Designing a minibinder for a Blautia RNase H type-1 domain-containing protein

The target is an RNase H type-1 domain-containing protein from Blautia.

Target sequence: MWKVDIYLETDSKVQKNMDRRCGYVLETICAGAIRTVEGFSRISGTYHSANLQNLAAALSRITKTSRICVHTEDAYVAAHITKLSEMAETSWKDSKGGMIRNADLWKNIWELAEKHRLEITANTDKHSYSGWLQEQMTAGRCEKDVEKQTERKVMRQMSGYHY

Starting binder sequence: MSFELKKEFYQFMRLLEYLEEPVKGNKEMERLFRSYKKKYEKHKKNEIGDVAEFRRDKKALEKFGKKVLEEAAQ

Computed backbone of the complex, before any changes:
């Protein structure tokens, strides 16, 4: 089983629904070397929903069974990750039988995790890539999606390392 | 400092953090690990004044890390 760390950042922690710059780093350590893949995008949403959309984008890059640790300052995201399978078992419903907040985003994350049997955990400690990601977002970096051929090539080149 | 160089610098720090536990119990590896921590602090203080030296040190740290992780897997 592969080990991957995902580092999430957004350019604002304001809760309202707004356009945001978001970025992530996927990190693995193979044969003593650190390998990273990063992505940046503009995401419309609240702080929590933008972090979930950013997480889904990062998870979509992972195509091998992996143990994932998500690093985020968003305690809402971290707390719900620990209950992901439980939320799926209750069909994304709260104790009153209504849908939980961001149910569609959580369902998407669960489906991404199930597709490749990803074990996902989280923590809320300030992470090593926070400063670097903030600088990239401030500089206006917005990388387009990795091309299909390039994506496939990256995954093959990292076949022993997951990326 | 460029954003790519800053990323390499964060990677150097991350590798040290990752290796701290695996080097325990091997005095030679612990000594080498401490020398790489000193190199990290030098590069941090100098804001990576000599880029070529930094990249050589990072490559050396990666080779050291490979040995450490291979031995820890025994």
């Amino acid at each position: 089983m592969w080990k991957v760390d995902i580092y999430l950042e957004t350019d604002s922690k304001v809760q309202k629904n707004m356009d945001r710059r978001c970025g992530y780093v996927l990190e693995t350590i193979c044969a003593g070397a650190i390998r990273t893949v990063e992505g940046f995008s503009r995401i419309s949403g609240t702080y929590h929903s933008a972090n979930l959309q950013n997480l889904a984008a990062a998870l979509s890059r992972i195509t091998k069974t992996s143990r994932i640790c998500v690093h985020t300052e968003d305690a809402y995201v971290a707390a719900h990750i620990t209950k992901l399978s439980e939320m799926a078992e209750t069909s994304w419903k709260d104790s009153k039988g209504g849908m939980i907040r961001n149910a569609d985003l959580w369902k998407n994350i669960w489906e991404l995790a199930e597709k490749h049997r990803l074990e996902i955990t989280a923590n809320t400690d300030k992470h090593s890539y926070s400063g670097w990601l903030q600088e990239q977002m401030t500089a206006g970096r917005c990388e387009k999606d990795v091309e299909k051929q390039t994506e496939r090539k990256v995954m093959r080149q990292m076949s022993g390392y997951h990326y | 400092m460029s954003f790519e160089l800053k990323k390499e610098f964060y990677q150097f720090m991350r590798l040290l953090e990752y290796l701290e536990e695996p080097v325990k119990g091997n005095k030679e590896m612990e000594r080498l690990f401490r020398s790489y921590k000193k190199k990290y602090e030098k590069h941090k203080k100098n804001e990576i004044g000599d880029v070529a030296e930094f990249r050589r040190d990072k490559k050396a740290l990666e080779k050291f890390g490979k040995k450490v992780l291979e031995e820890a897997a025994q």

All structures and binding effects described here are computed, and would need to be confirmed by experiment.

The first design changes the binder from R to L at position 14, in helix 1, and from K to M at position 66, in helix 3. The pair is predicted to be deleterious. Neither this design nor the starting binder can be placed reliably on the target, so contacts offer no explanation. The starting binder remains the parent sequence, which is replaced only when a design outperforms it.

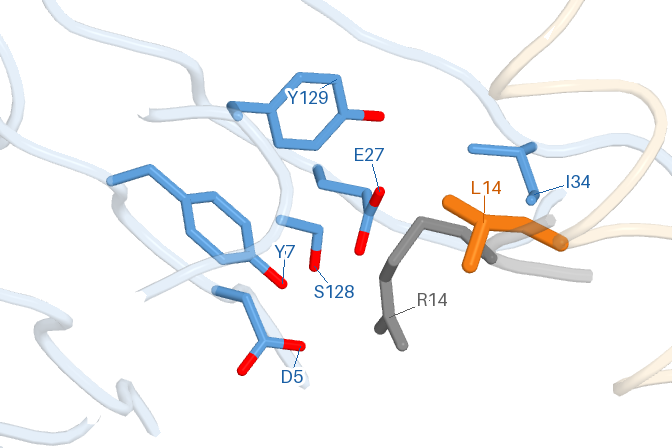
R to L at position 14 near target Y7, E27, S128 and Y129, with the old side chain gray, the new one orange and target residues blue. These views use one predicted model apiece and draw its polar contacts as dashes; some don't hold up in repeat predictions, and the text doesn't count them.

Mutating R to Y at position 14 comes out behind in the prediction. The binding geometry is again uncertain, leaving the cause unknown.

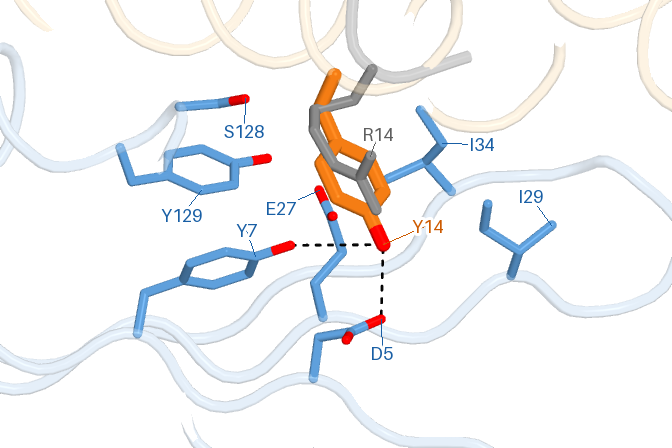
R to Y at position 14, with target Y7, E27, S128 and Y129.

The mutation E to Y at position 17, in helix 1, is predicted to be neutral. The tyrosine finds no lasting partner on the target, and the parent sequence keeps its glutamate.

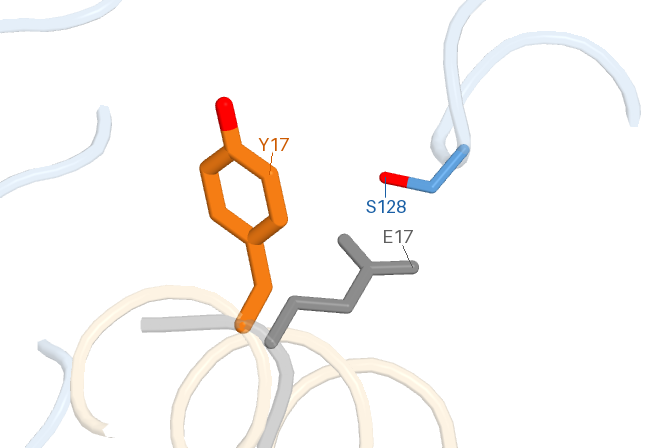
E to Y at position 17, with target S128.

Changing G to S at position 65, in helix 3, is predicted to be beneficial. Where the parent sequence has no dependable placement, this design sets the serine against target G32 and hydrogen bonds to its backbone. A small polar side chain plausibly suits this loop, since glycine leaves its backbone easy to approach. The mutation is carried forward.

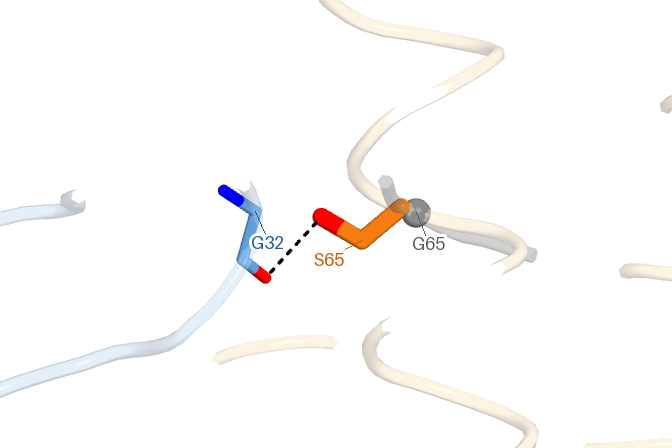
G to S at position 65, with target G32.

With K to D at position 6, in helix 1, the binder is predicted to bind more tightly. The lysine forms a salt bridge with target E135, whereas the aspartate hydrogen bonds to target W132 and Q136. Both offer NH donors, and a short acceptor may gain more from them than a flexible lysine gains from its charge pair. This design becomes the parent sequence.

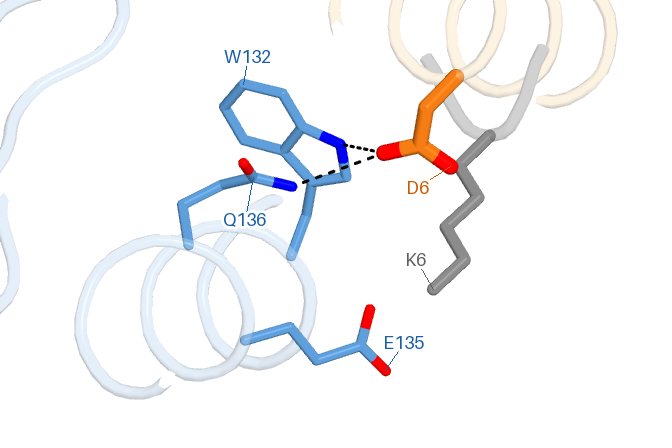
K to D at position 6, with target W132, E135 and Q136.

The mutation F to Y at position 3, near the start of helix 1, is predicted to be deleterious. Phenylalanine nestles among target E38, W132, Q136 and R141. Tyrosine preserves most of that packing but meets E38 through a hydrogen bond. Elsewhere, binder E17 gains a hydrogen bond to target S128, while binder D6 comes close to the like charge of target E135. That repulsion, or the cost of stripping water from the hydroxyl, may outweigh the new bonds.

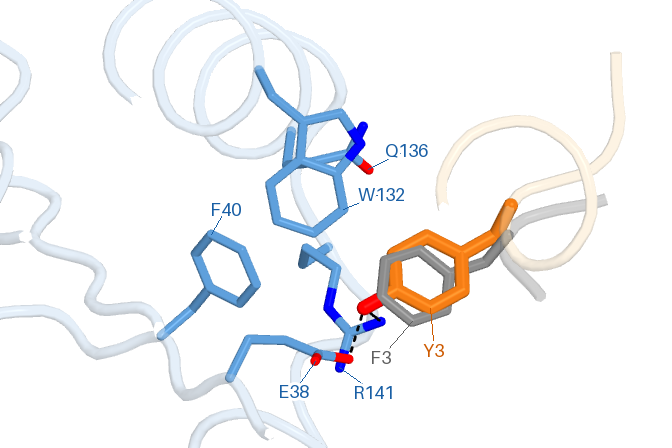
F to Y at position 3, with target E38, W132, Q136 and R141.

A design with F to E at position 3 comes out far behind in the prediction. Glutamate forms a salt bridge with target R141, but the ring's packing is gone. Hydrogen bonds also disappear from binder D6 to target Q136, and from binder K7 and Y10 to the target backbone at T36 and S128, respectively. A charge pair seems a poor substitute for a ring that helps seat the helix.

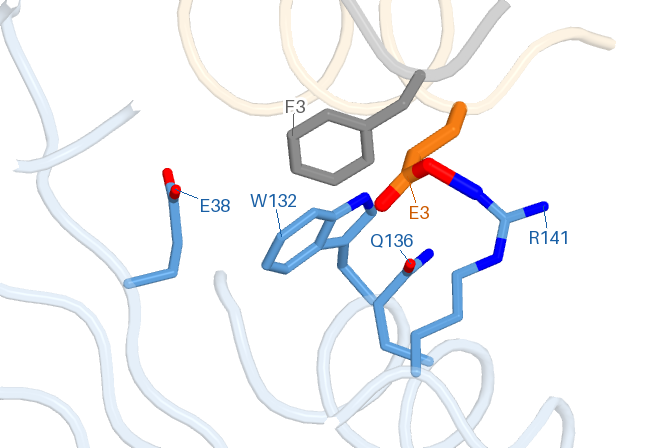
F to E at position 3, with target E38, W132, Q136 and R141.

With F to G at position 3, the binder is predicted to bind much more weakly. Glycine makes a backbone hydrogen bond to target W132 but has no side chain to fill the site. Binder D6 loses its hydrogen bonds and approaches the negative charge of target E135, and binder K7 loses its bond to target T36. New packing by binder K7 and M13 apparently cannot compensate.

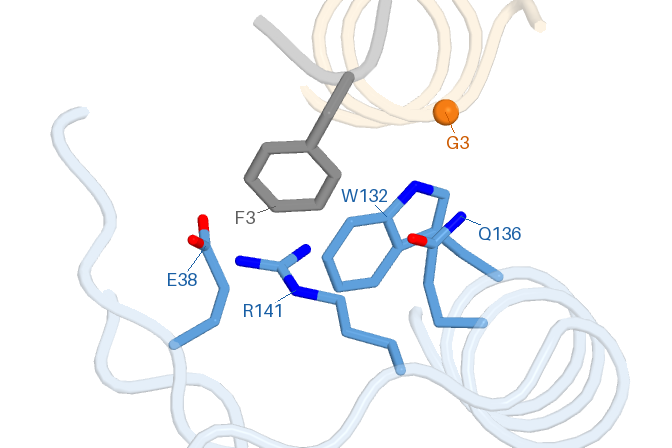
F to G at position 3, with target E38, W132, Q136 and R141.

Mutating E to Y at position 62, in helix 3, is predicted to be strongly deleterious. Both side chains rest against target A33. Binder Q11 loses its packing against target I34, while binder Y10 gains packing against target S128. The bulky ring may shift the binder, but these modest changes do not explain so large an effect.

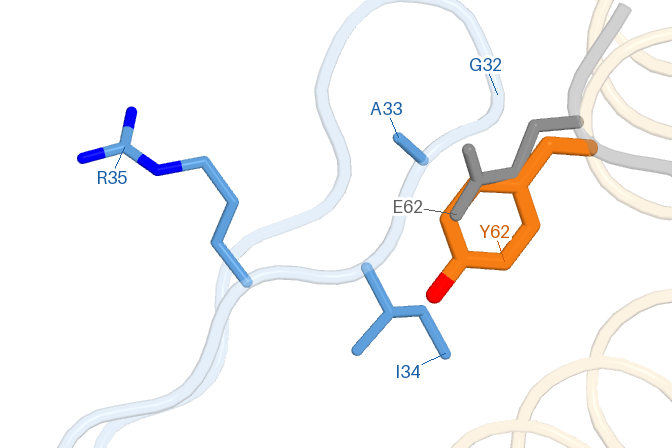
E to Y at position 62, with target A33, I34 and R35.

The next design combines L to Y at position 15 with Y to G at position 18, both in helix 1, and falls far behind in the prediction. In the parent sequence, L15 lies against target I34 and Y18 against target I29; the mutant has no reliable bound arrangement. Disrupted hydrophobic packing is a likely cause, though the effects of the two mutations cannot be separated.

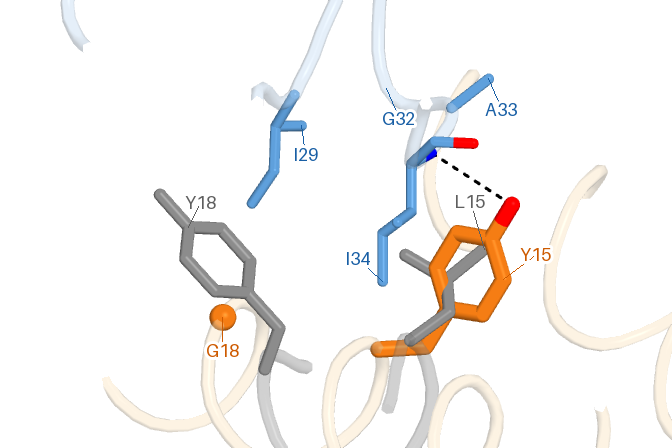
L to Y at position 15 and Y to G at position 18, with target I29 and I34.

Changing R to K at position 14 is predicted to weaken binding greatly. Like arginine, lysine hydrogen bonds to target Y7 and S128 and lies against S128 and Y129, but it lacks arginine's salt bridge with target E27. Binder Y18 picks up a hydrogen bond to that glutamate, while binder K7 and Y10 lose their bonds to the target backbone. Positive charge alone appears insufficient: arginine's longer reach and broad guanidinium group probably let it engage all its partners at once.

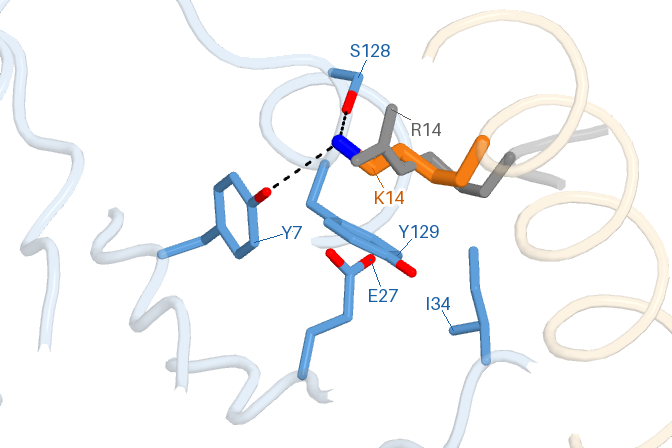
R to K at position 14, with target Y7, E27, S128 and Y129.

The mutation R to Y at position 14, now made in the parent sequence carrying D6 and S65, is predicted to be strongly deleterious. This design cannot be positioned on the target with any certainty. A rigid, neutral ring presumably cannot reproduce arginine's network with target Y7, E27 and S128.

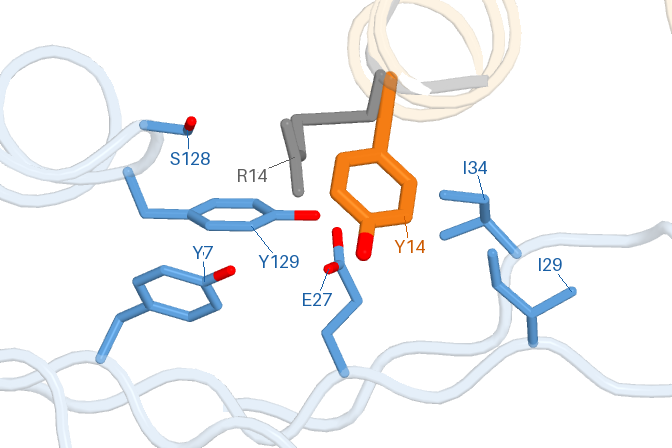
R to Y at position 14, overlaid on the parent's pose, with target Y7, E27, S128 and Y129.

Pairing F to L at position 3 with K to S at position 66 comes out far behind in the prediction. Of the phenylalanine's target partners, leucine retains only Q136. Serine merely grazes target A31 and G32, where lysine sits against A31. Binder D6 also loses its bond to target Q136, and binder K7 lets go of target T36. Both side chains may be too small, but either mutation could account for most of the loss.

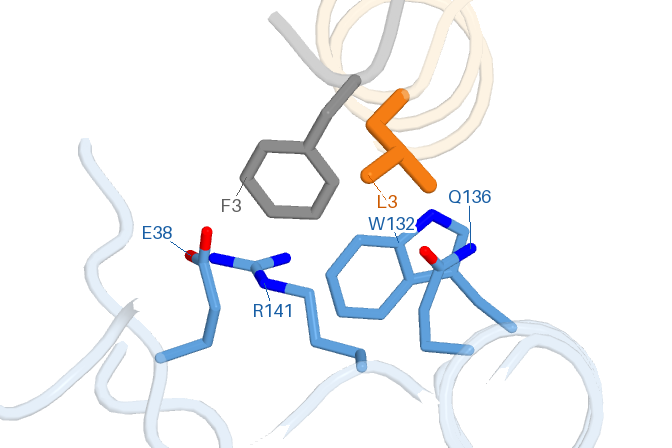
F to L at position 3, with target E38, W132, Q136 and R141.

A design with Y to K at position 18 comes out ahead in the prediction. Lysine keeps the tyrosine's contact with target I29, extends to I34, and forms a salt bridge with E27. It probably suits this spot because its hydrocarbon stem can cover the isoleucines while its charged tip reaches the acid. Binder Y10 also gains packing, and binder E17 a hydrogen bond, at target S128. The mutation joins the parent sequence.

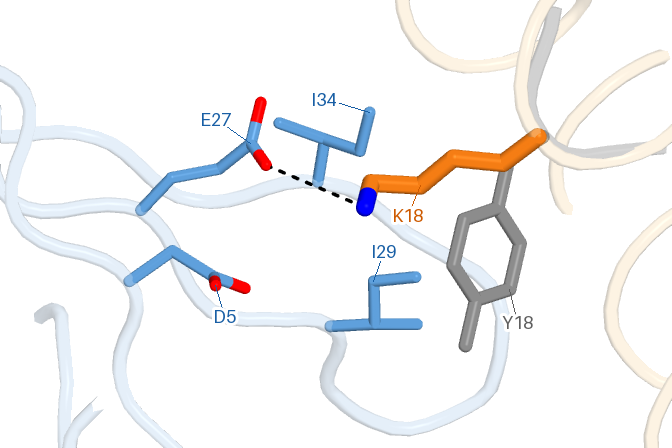
Y to K at position 18, with target E27, I29 and I34.

Together, F to L at position 9, in helix 1, and E to A at position 71, in helix 3, are predicted to be beneficial. Neither position touches the target consistently before or after, so contacts do not explain the gain. Leucine and alanine both favor helices, and an effect on the binder's own fold is possible. Both mutations are kept, with their separate contributions unknown.

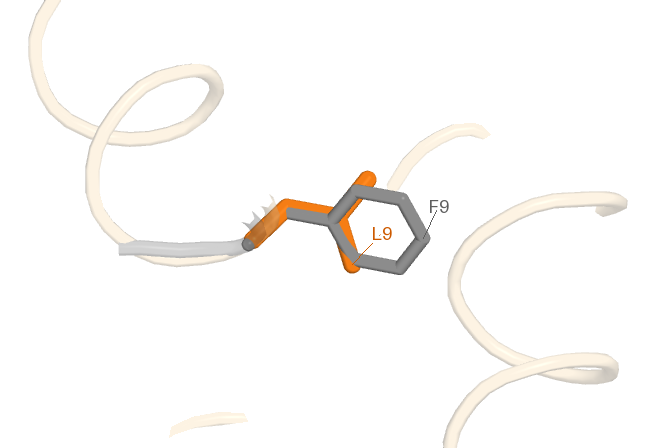
F to L at position 9, with no target residue near enough to be drawn.

With K to R at position 7, in helix 1, the binder is predicted to bind more weakly. Arginine retains the packing and salt bridge with target E38, but gives up lysine's packing against target T36 and the hydrogen bond to its backbone. The slimmer lysine seems to fit better along this strand.

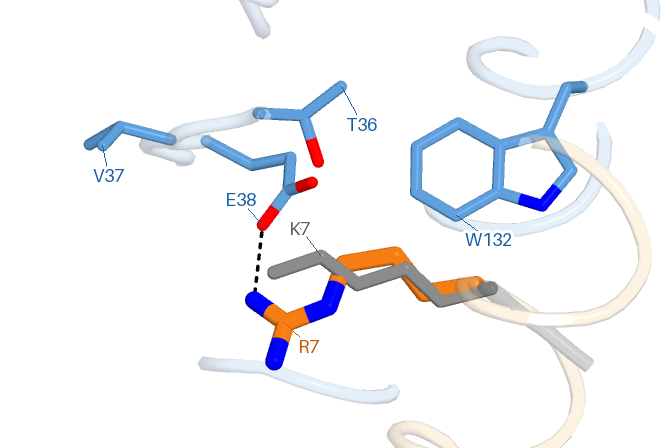
K to R at position 7, with target T36 and E38.

Combining L to A at position 5, in helix 1, with S to A at position 65 is predicted to be deleterious. Position 5 has no persistent target contact in either form. At position 65, alanine still touches target G32 but lacks the hydroxyl to bond to its backbone. Binder L15 and E62 gain contact with that glycine, and binder K18 leaves target I29. The missing hydrogen bond is a plausible cause, although position 5 may also contribute.

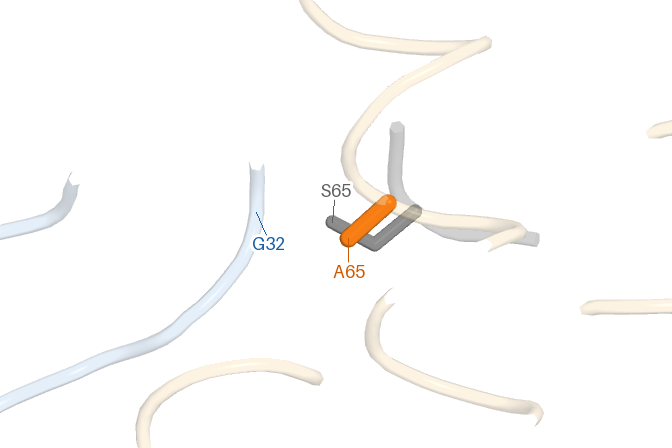
S to A at position 65, with target G32.

Mutating K to H at position 7 comes out far behind in the prediction, and no trustworthy bound geometry emerges. Histidine is shorter and mostly uncharged at neutral pH, so it probably cannot replace lysine's links to target T36 and E38.

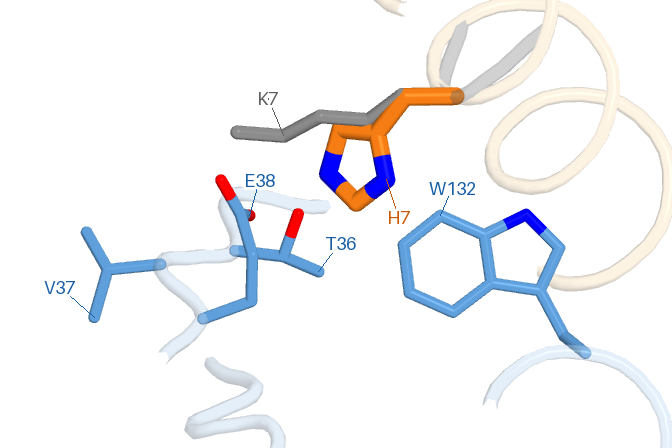
K to H at position 7, overlaid on the parent's pose, with target T36 and E38.

The best design overall carries K to D at position 6, F to L at position 9, Y to K at position 18, G to S at position 65 and E to A at position 71. It comes out far ahead of the starting binder in the prediction, and its interface is modelled with confidence.

Final binder sequence: MSFELDKELYQFMRLLEKLEEPVKGNKEMERLFRSYKKKYEKHKKNEIGDVAEFRRDKKALEKFSKKVLEAAAQ

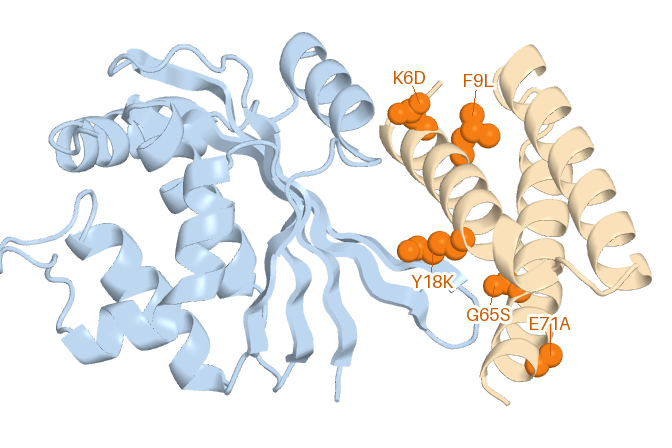
The whole final complex, with the target pale blue, the binder pale orange and side chains that differ from the start as orange spheres.

The predictions favor an interface carried mainly by binder helix 1. They prefer phenylalanine at position 3, against target E38, W132, Q136 and R141, and aspartate at position 6 to accept hydrogen bonds from target W132 and Q136. The basic residues are specific: lysine at position 7 for target T36 and E38, arginine at position 14 for target Y7, E27 and S128, and lysine at position 18 for target E27, I29 and I34. Binder Y10 lies against target Y129 and W132, and binder Q11 and L15 against target I34, though none of these is tested alone.

Helix 3 supports the interface, with serine favored at position 65 for the backbone of target G32. In the final model, binder K66 rests on target A31, and binder E62 touches target A33 and pairs with target R35. The predictions argue against removing or hydroxylating the ring at position 3, placing tyrosine at position 14 or 62, and exchanging the basic residues at positions 7 and 14, even for others of the same charge.